Mutating a nanobody against bacterial acylphosphatase

The target was a bacterial acylphosphatase: MPIARFHIEGRVQGVGFRAATRAAAMRIGLVGYAMNRADGSVEVLACGSEAALAELHDWLTIGPALAQVDRVCVSEAPDAVVSNANFEIHRGRDS

The starting nanobody, numbered sequentially along its chain, was: DVQLVESGGGLVQPGGSLRLSCAASESIFSGTNMAWYRQGPGEQRELVAVISDRGFTLYADSVKGRFTISRDNAKNMVYLLMSNLRPEDTAVYYCNRGRRGPWGQGTQVTVSS

The two are predicted to dock like this:
């Protein structure tokens, strides 16, 4: 199963972005996580089919109603560790 | 000033090929994913393919194996090579960095026997 990492910039923290991403990921059929970063961006790691990852990308360019997404970047994450059971919300580990 | 210009569409027979081009302003293009979307008659605009600034690609199931997205970062260009075209590929094709506007005029692809 492919693994991709998304970097989302804009007004994306404090607007329900991670919770909305989890809901979208579960609807699409992806496992992984969404996490706030110290620089104000959101990181999303997702594992699933290529089509599901493309669909998640498309959703991420919009985000929830209160978000303003300025940029989405995607990269391969072949070495990432992903739980096969869930899509998690991480509280952010960056300072 | 026009910031997204799609071209290369046309009328083709089923099984044919077309190569679409997208010229984007650097402010839209630089450092981000670019994507092709399409909108068929009476349909919502749907994602076709994504390419990252470093060349990682993601395809919709309906086009996987038939379409190839590519980009030229030096020229701020994105391309879609469409092969083995089918009538259901008939749509106006758009490029953008995501689903949020602004949008270009698009380029019409019509696949008809």

All structures and binding effects here were computed, and confirming them would take experiments.

Following Thr32Ile + Gly98Arg, the nanobody was predicted to bind much less tightly. In CDR1, Thr32 had rested against target Arg71 and hydrogen-bonded to the backbone of target Val72. Isoleucine, lacking a hydroxyl, kept only the packing. Arg98 in CDR3 reached target Thr61 and Val69, but binder Asn33 lost hydrogen bonds to target Val72 and Val74, as did binder Arg100 to target Ile62. The starting design remained the template, the best design so far and the base for further mutations.

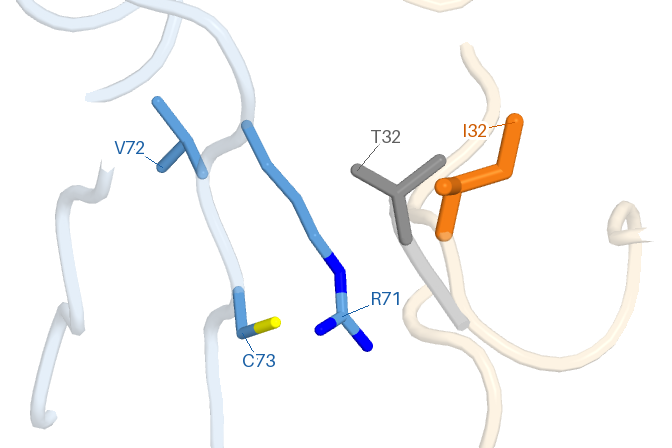
Thr32Ile beside target Arg71, Val72 and Cys73, with the old side chain gray, the new one orange and target residues blue. Each close-up shows one of several predicted models, with close polar atoms joined by dashes; the text follows the consensus of the predictions, so the two can differ.

For Ser52Thr + Thr57Ile, both in CDR2, predicted binding moved sharply downward. Ser52 had packed against target Val74, while Thr57 only grazed target Glu50. The variant could not be placed reliably on the target, so crowding by the extra methyl group of Thr52 was only a possible explanation.

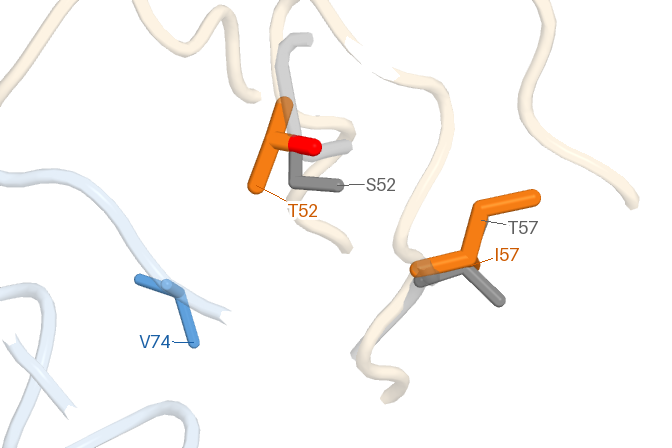
Ser52Thr + Thr57Ile with target Val74.

Where Phe56Gly + Leu58Ile was made, computed affinity fell steeply, and no dependable complex emerged. In CDR2, Phe56 had covered target strand residues Val74, Ser75 and Glu76, and Leu58 had met target helix residues Glu50, Leu53 and Ala54. Removing the ring and moving the leucine's branch point may have spoiled both fits.

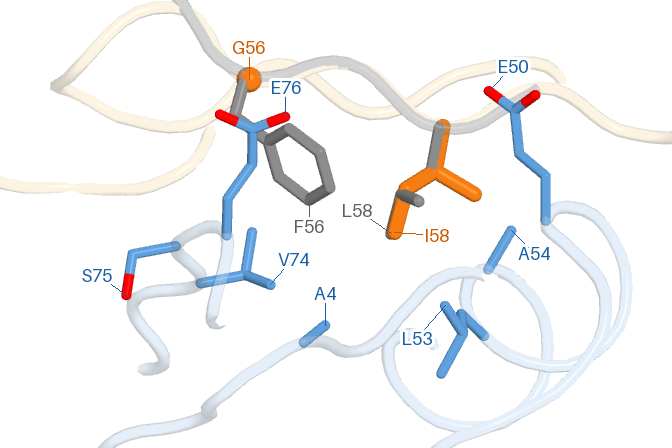
Phe56Gly + Leu58Ile overlaid on the template's pose, near target Glu50, Leu53, Ala54 and Val74 to Glu76.

After Phe56His + Arg100Met, the binder was expected to hold far more weakly, and its position was uncertain. Histidine offered the target strand a smaller, more polar ring. Methionine could not replace the side-chain hydrogen bond from CDR3's Arg100 to the backbone of target Ile62. Either change could have been responsible.

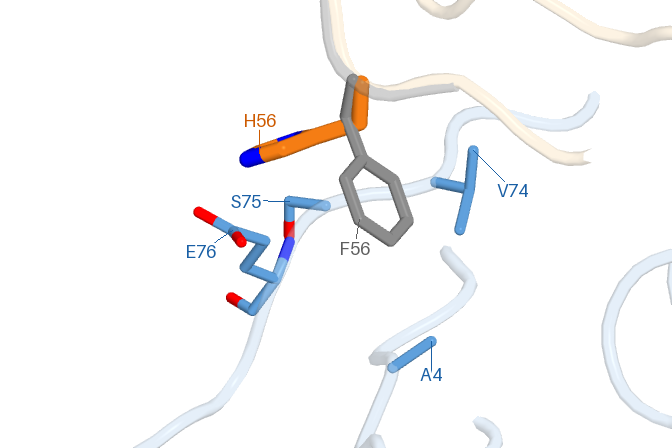
Phe56His overlaid on the template's pose, near target Ala4, Val74, Ser75 and Glu76.

The CDR3 pair Arg97Thr + Gly98Asn sent predicted binding far downward. Both original residues had only brushed the target. Asn98 now packed against target Thr61, and binder Phe56 reached target Ala4, but binder Thr32 and Asn33 lost hydrogen bonds to the backbone of target Val72. As with Arg98 earlier, extra contact here came with poorer bonding in CDR1, suggesting that a side chain at 98 disturbed that loop's seating.

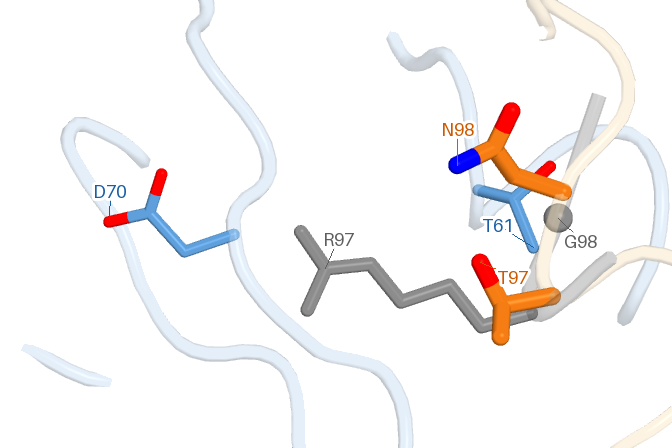
Arg97Thr + Gly98Asn with target Thr61 and Asp70.

With Asn33Thr + Leu58Pro, modelled affinity dropped greatly. Asn33 in CDR1 had bridged the target's helix and strand. Threonine kept the bonds to target Val72 but lost those to His57 and Val74, along with the packing against Cys73. Pro58 no longer reached target Leu53. New packing by binder Tyr37, Val50 and Phe56 apparently did not compensate.

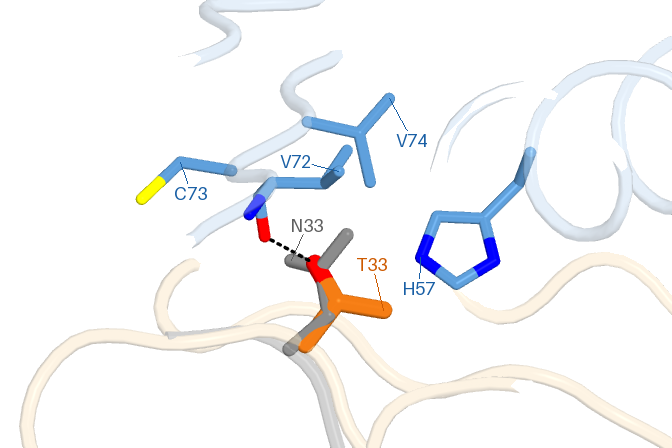
Asn33Thr among target His57, Val72, Cys73 and Val74.

Following Gly31Glu + Asn33Lys, much looser binding was predicted, with no trustworthy arrangement of the two proteins. Gly31 in CDR1 had skimmed target Arg71 and Cys73. Lysine was probably too long to reproduce the close hydrogen bonds of Asn33, although the added bulk and charge at 31 could also have mattered.

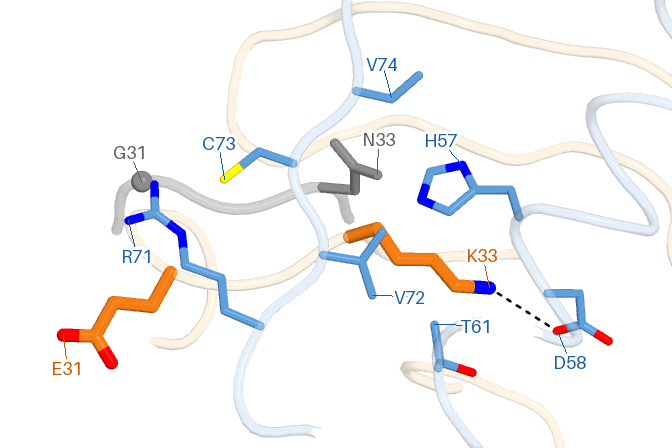
Gly31Glu + Asn33Lys near target His57, Asp58, Thr61 and Arg71 to Val74.

For Asn33Trp + Gly98Arg, the direction of computed binding was steeply downward. No reliable structure showed why. Tryptophan plausibly overfilled the space between target His57 and the strand, and Arg98 had already appeared in a variant with disturbed CDR1 contacts.

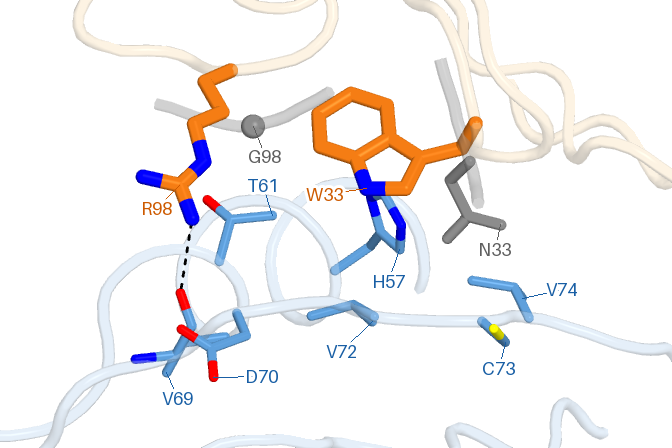
Asn33Trp + Gly98Arg near target His57, Thr61, Val69, Asp70 and Val72 to Val74.

Where Thr32Ile + Leu58Lys was introduced, predicted affinity sank far below the template's, and the binding mode was unresolved. Position 32 again lost the hydroxyl that had bonded to target Val72. Lys58 might in principle have paired with target Glu50, but it also put a charge where leucine had covered the target's nonpolar Leu53 and Ala54, a likely cost.

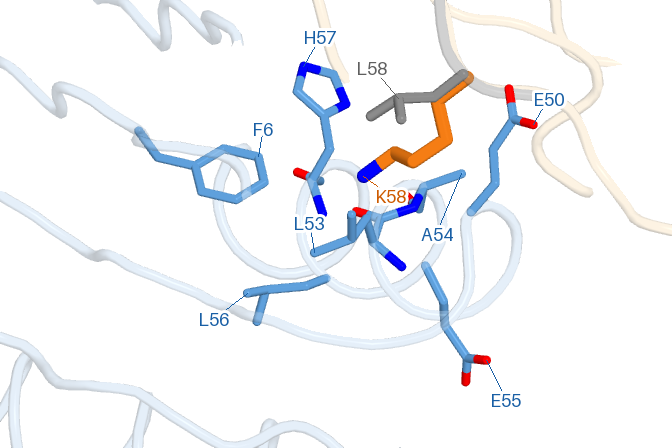
Leu58Lys overlaid on the template's pose, with target residues including Glu50, Leu53, Ala54 and His57.

After Arg97Phe + Arg100Trp, the nanobody was expected to bind much less tightly and found no convincing placement. Arg97 had lain near target His57, Thr61 and Asp70, and Arg100 had bonded to target Ile62. Trading flexible, positive side chains for bulky rings may have suited this partly acidic surface poorly.

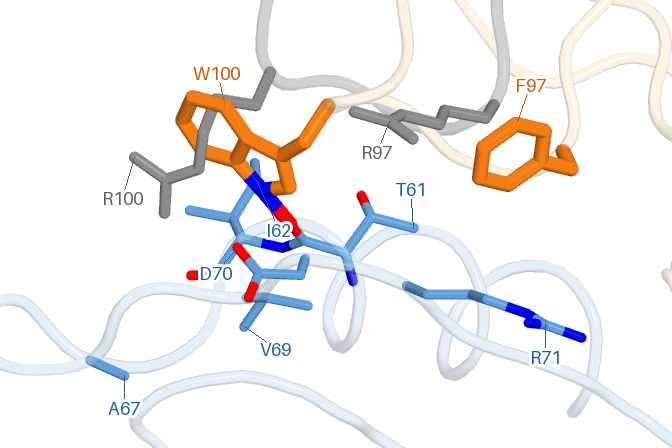
Arg97Phe + Arg100Trp with target residues including Thr61, Ile62, Val69 and Asp70.

Val50Pro + Tyr59Ser drove modelled binding strongly downward, leaving the complex ill defined. In CDR2, Val50 had leaned on target His57, and the backbone of Tyr59 had bonded to target Glu50. Serine could in principle keep that bond, so the damage may have come from proline distorting the binder's strand or from losing the tyrosine ring's support.

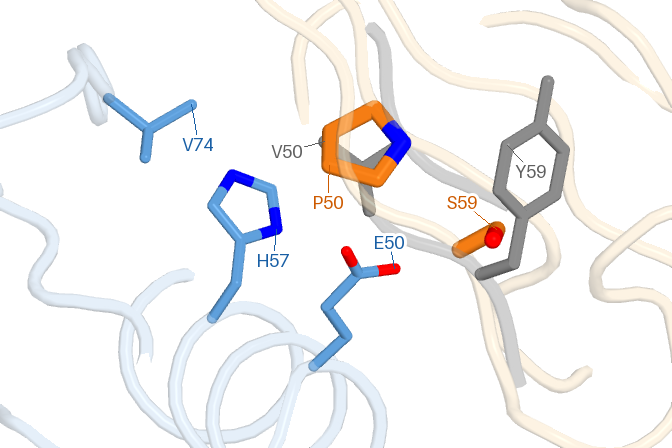
Val50Pro + Tyr59Ser with target Glu50, His57 and Val74.

Where Ser52Ala + Phe56Tyr was made, predicted affinity climbed, and this variant became the template. Ala52 still met target Val74, and Tyr56 still covered target Val74, Ser75 and Glu76, so the contacts did not explain the gain. Alanine may have been a better nonpolar partner for valine, while tyrosine preserved the broad ring, but their contributions were not separated.

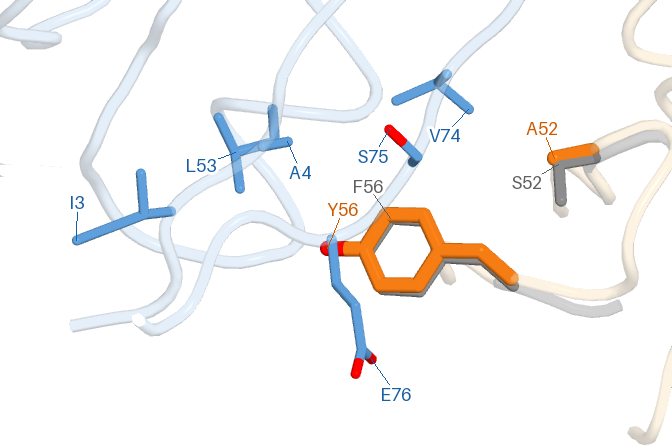
Ser52Ala + Phe56Tyr with target residues including Ala4, Val74, Ser75 and Glu76.

Following Thr32Trp + Arg99His, binding was predicted to be far weaker than the new template's, with no secure pose. Arg99 in CDR3 had formed a salt bridge with target Asp58, packed against target Ile62 and bonded through its backbone to target Thr61. Shorter and mostly neutral, histidine was unlikely to sustain that bridge, and Trp32 lacked threonine's hydroxyl.

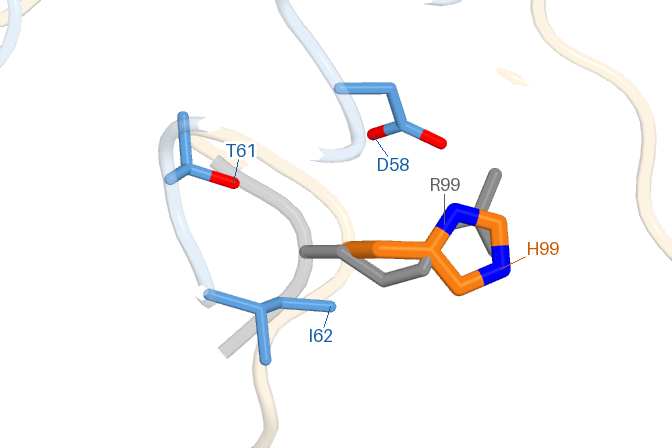
Arg99His with target Asp58, Thr61 and Ile62.

For Asn33Asp + Arg54Gly, computed binding moved strongly upward, and both mutations joined the template. Asp33 kept the hydrogen bonds to target His57 and the Val74 backbone, plus the backbone pairing with target Val72. It gave up the side-chain bond to Val72 and packed against that residue instead. Aspartate is about asparagine's size, and its charge may have favored the histidine. Position 54 in CDR2 made no lasting target contact before or after, so any effect there was presumably through charge or loop shape.

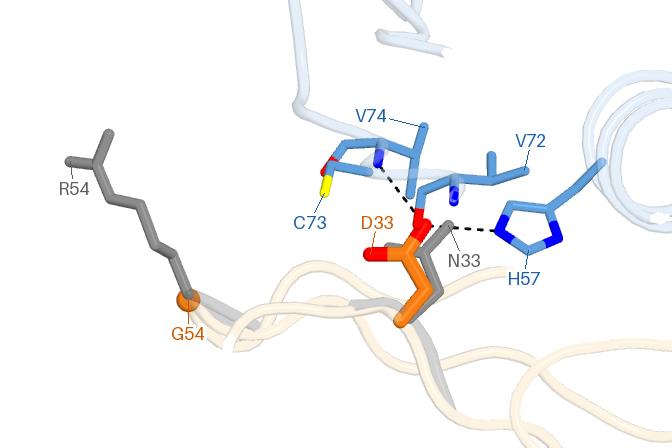
Asn33Asp + Arg54Gly with target His57, Val72, Cys73 and Val74.

With the reversions Asp33Asn + Tyr56Phe, predicted affinity fell sharply. Asn33 recovered its side-chain bond to target Val72 but lost the packing there, Phe56 touched the same residues as tyrosine, and binder Tyr37 gained packing against target Asp58. Since Ala52 and Gly54 remained, Asp33, Tyr56 or both evidently mattered, despite the modest changes in contacts.

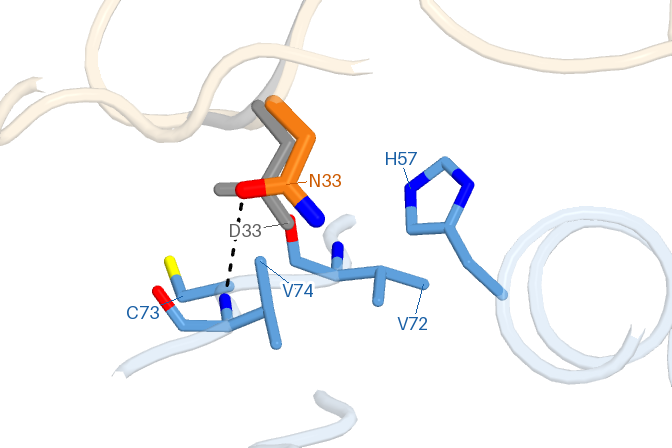
Asp33Asn with target His57, Val72, Cys73 and Val74.

Following Leu58Tyr + Gly98Asp, the binder was expected to attach much less tightly, and its orientation was unclear. Tyrosine may have been too large for leucine's place against target Glu50, Leu53 and Ala54. Asp98 added bulk and negative charge where glycine had just reached target Thr61.

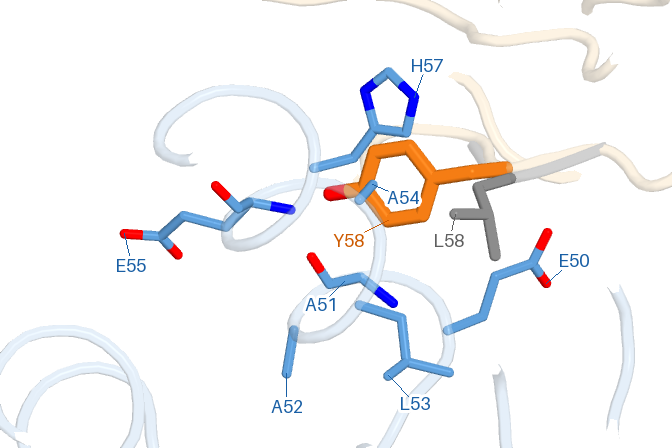
Leu58Tyr overlaid on the template's pose, near target Glu50 to Glu55 and His57.

The best design overall carried Asn33Asp + Ser52Ala + Arg54Gly + Phe56Tyr. Its interface was modelled with confidence, and it was predicted to bind far better than the start.

Its sequence was: DVQLVESGGGLVQPGGSLRLSCAASESIFSGTDMAWYRQGPGEQRELVAVIADGGYTLYADSVKGRFTISRDNAKNMVYLLMSNLRPEDTAVYYCNRGRRGPWGQGTQVTVSS

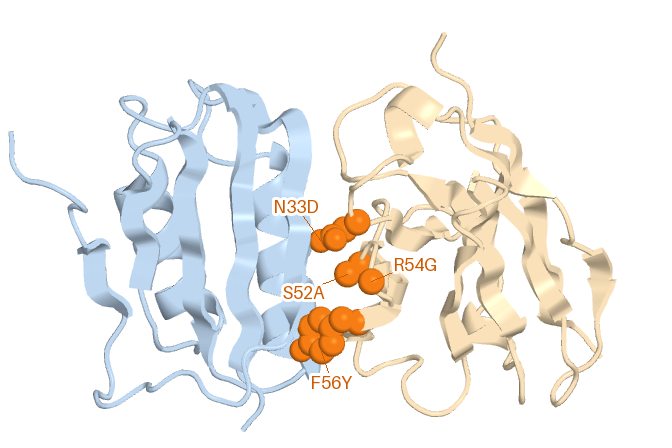
The whole final complex, with the target pale blue, the binder pale orange and side chains that differ from the start as orange spheres.

The predictions favored a binder that gripped both the target's strand from Arg71 to Glu76 and its neighboring helix. In CDR1, this meant compact polar residues: Thr32 bonding to the backbone of target Val72, and Asp33 linking that strand to target His57. In CDR2, it meant a small Ala52 against target Val74, a broad Tyr56 ring along the strand, and nonpolar Val50 and Leu58 on the helix. Positive side chains met the target's acids, with binder Lys64, Arg99 and Arg100 forming salt bridges to Glu50, Asp58 and Asp70, respectively, in the final model.

The predictions disfavored variants with bulky residues at binder positions 32 or 33, a smaller or missing ring at 56, replacements for Leu58, a side chain at 98, proline in CDR2 or loss of the CDR3 arginines. Because mutations always came in pairs, these preferences remained inferences about the individual positions. At the contact sites, the favored changes adjusted polarity or charge while nearly preserving side-chain shape.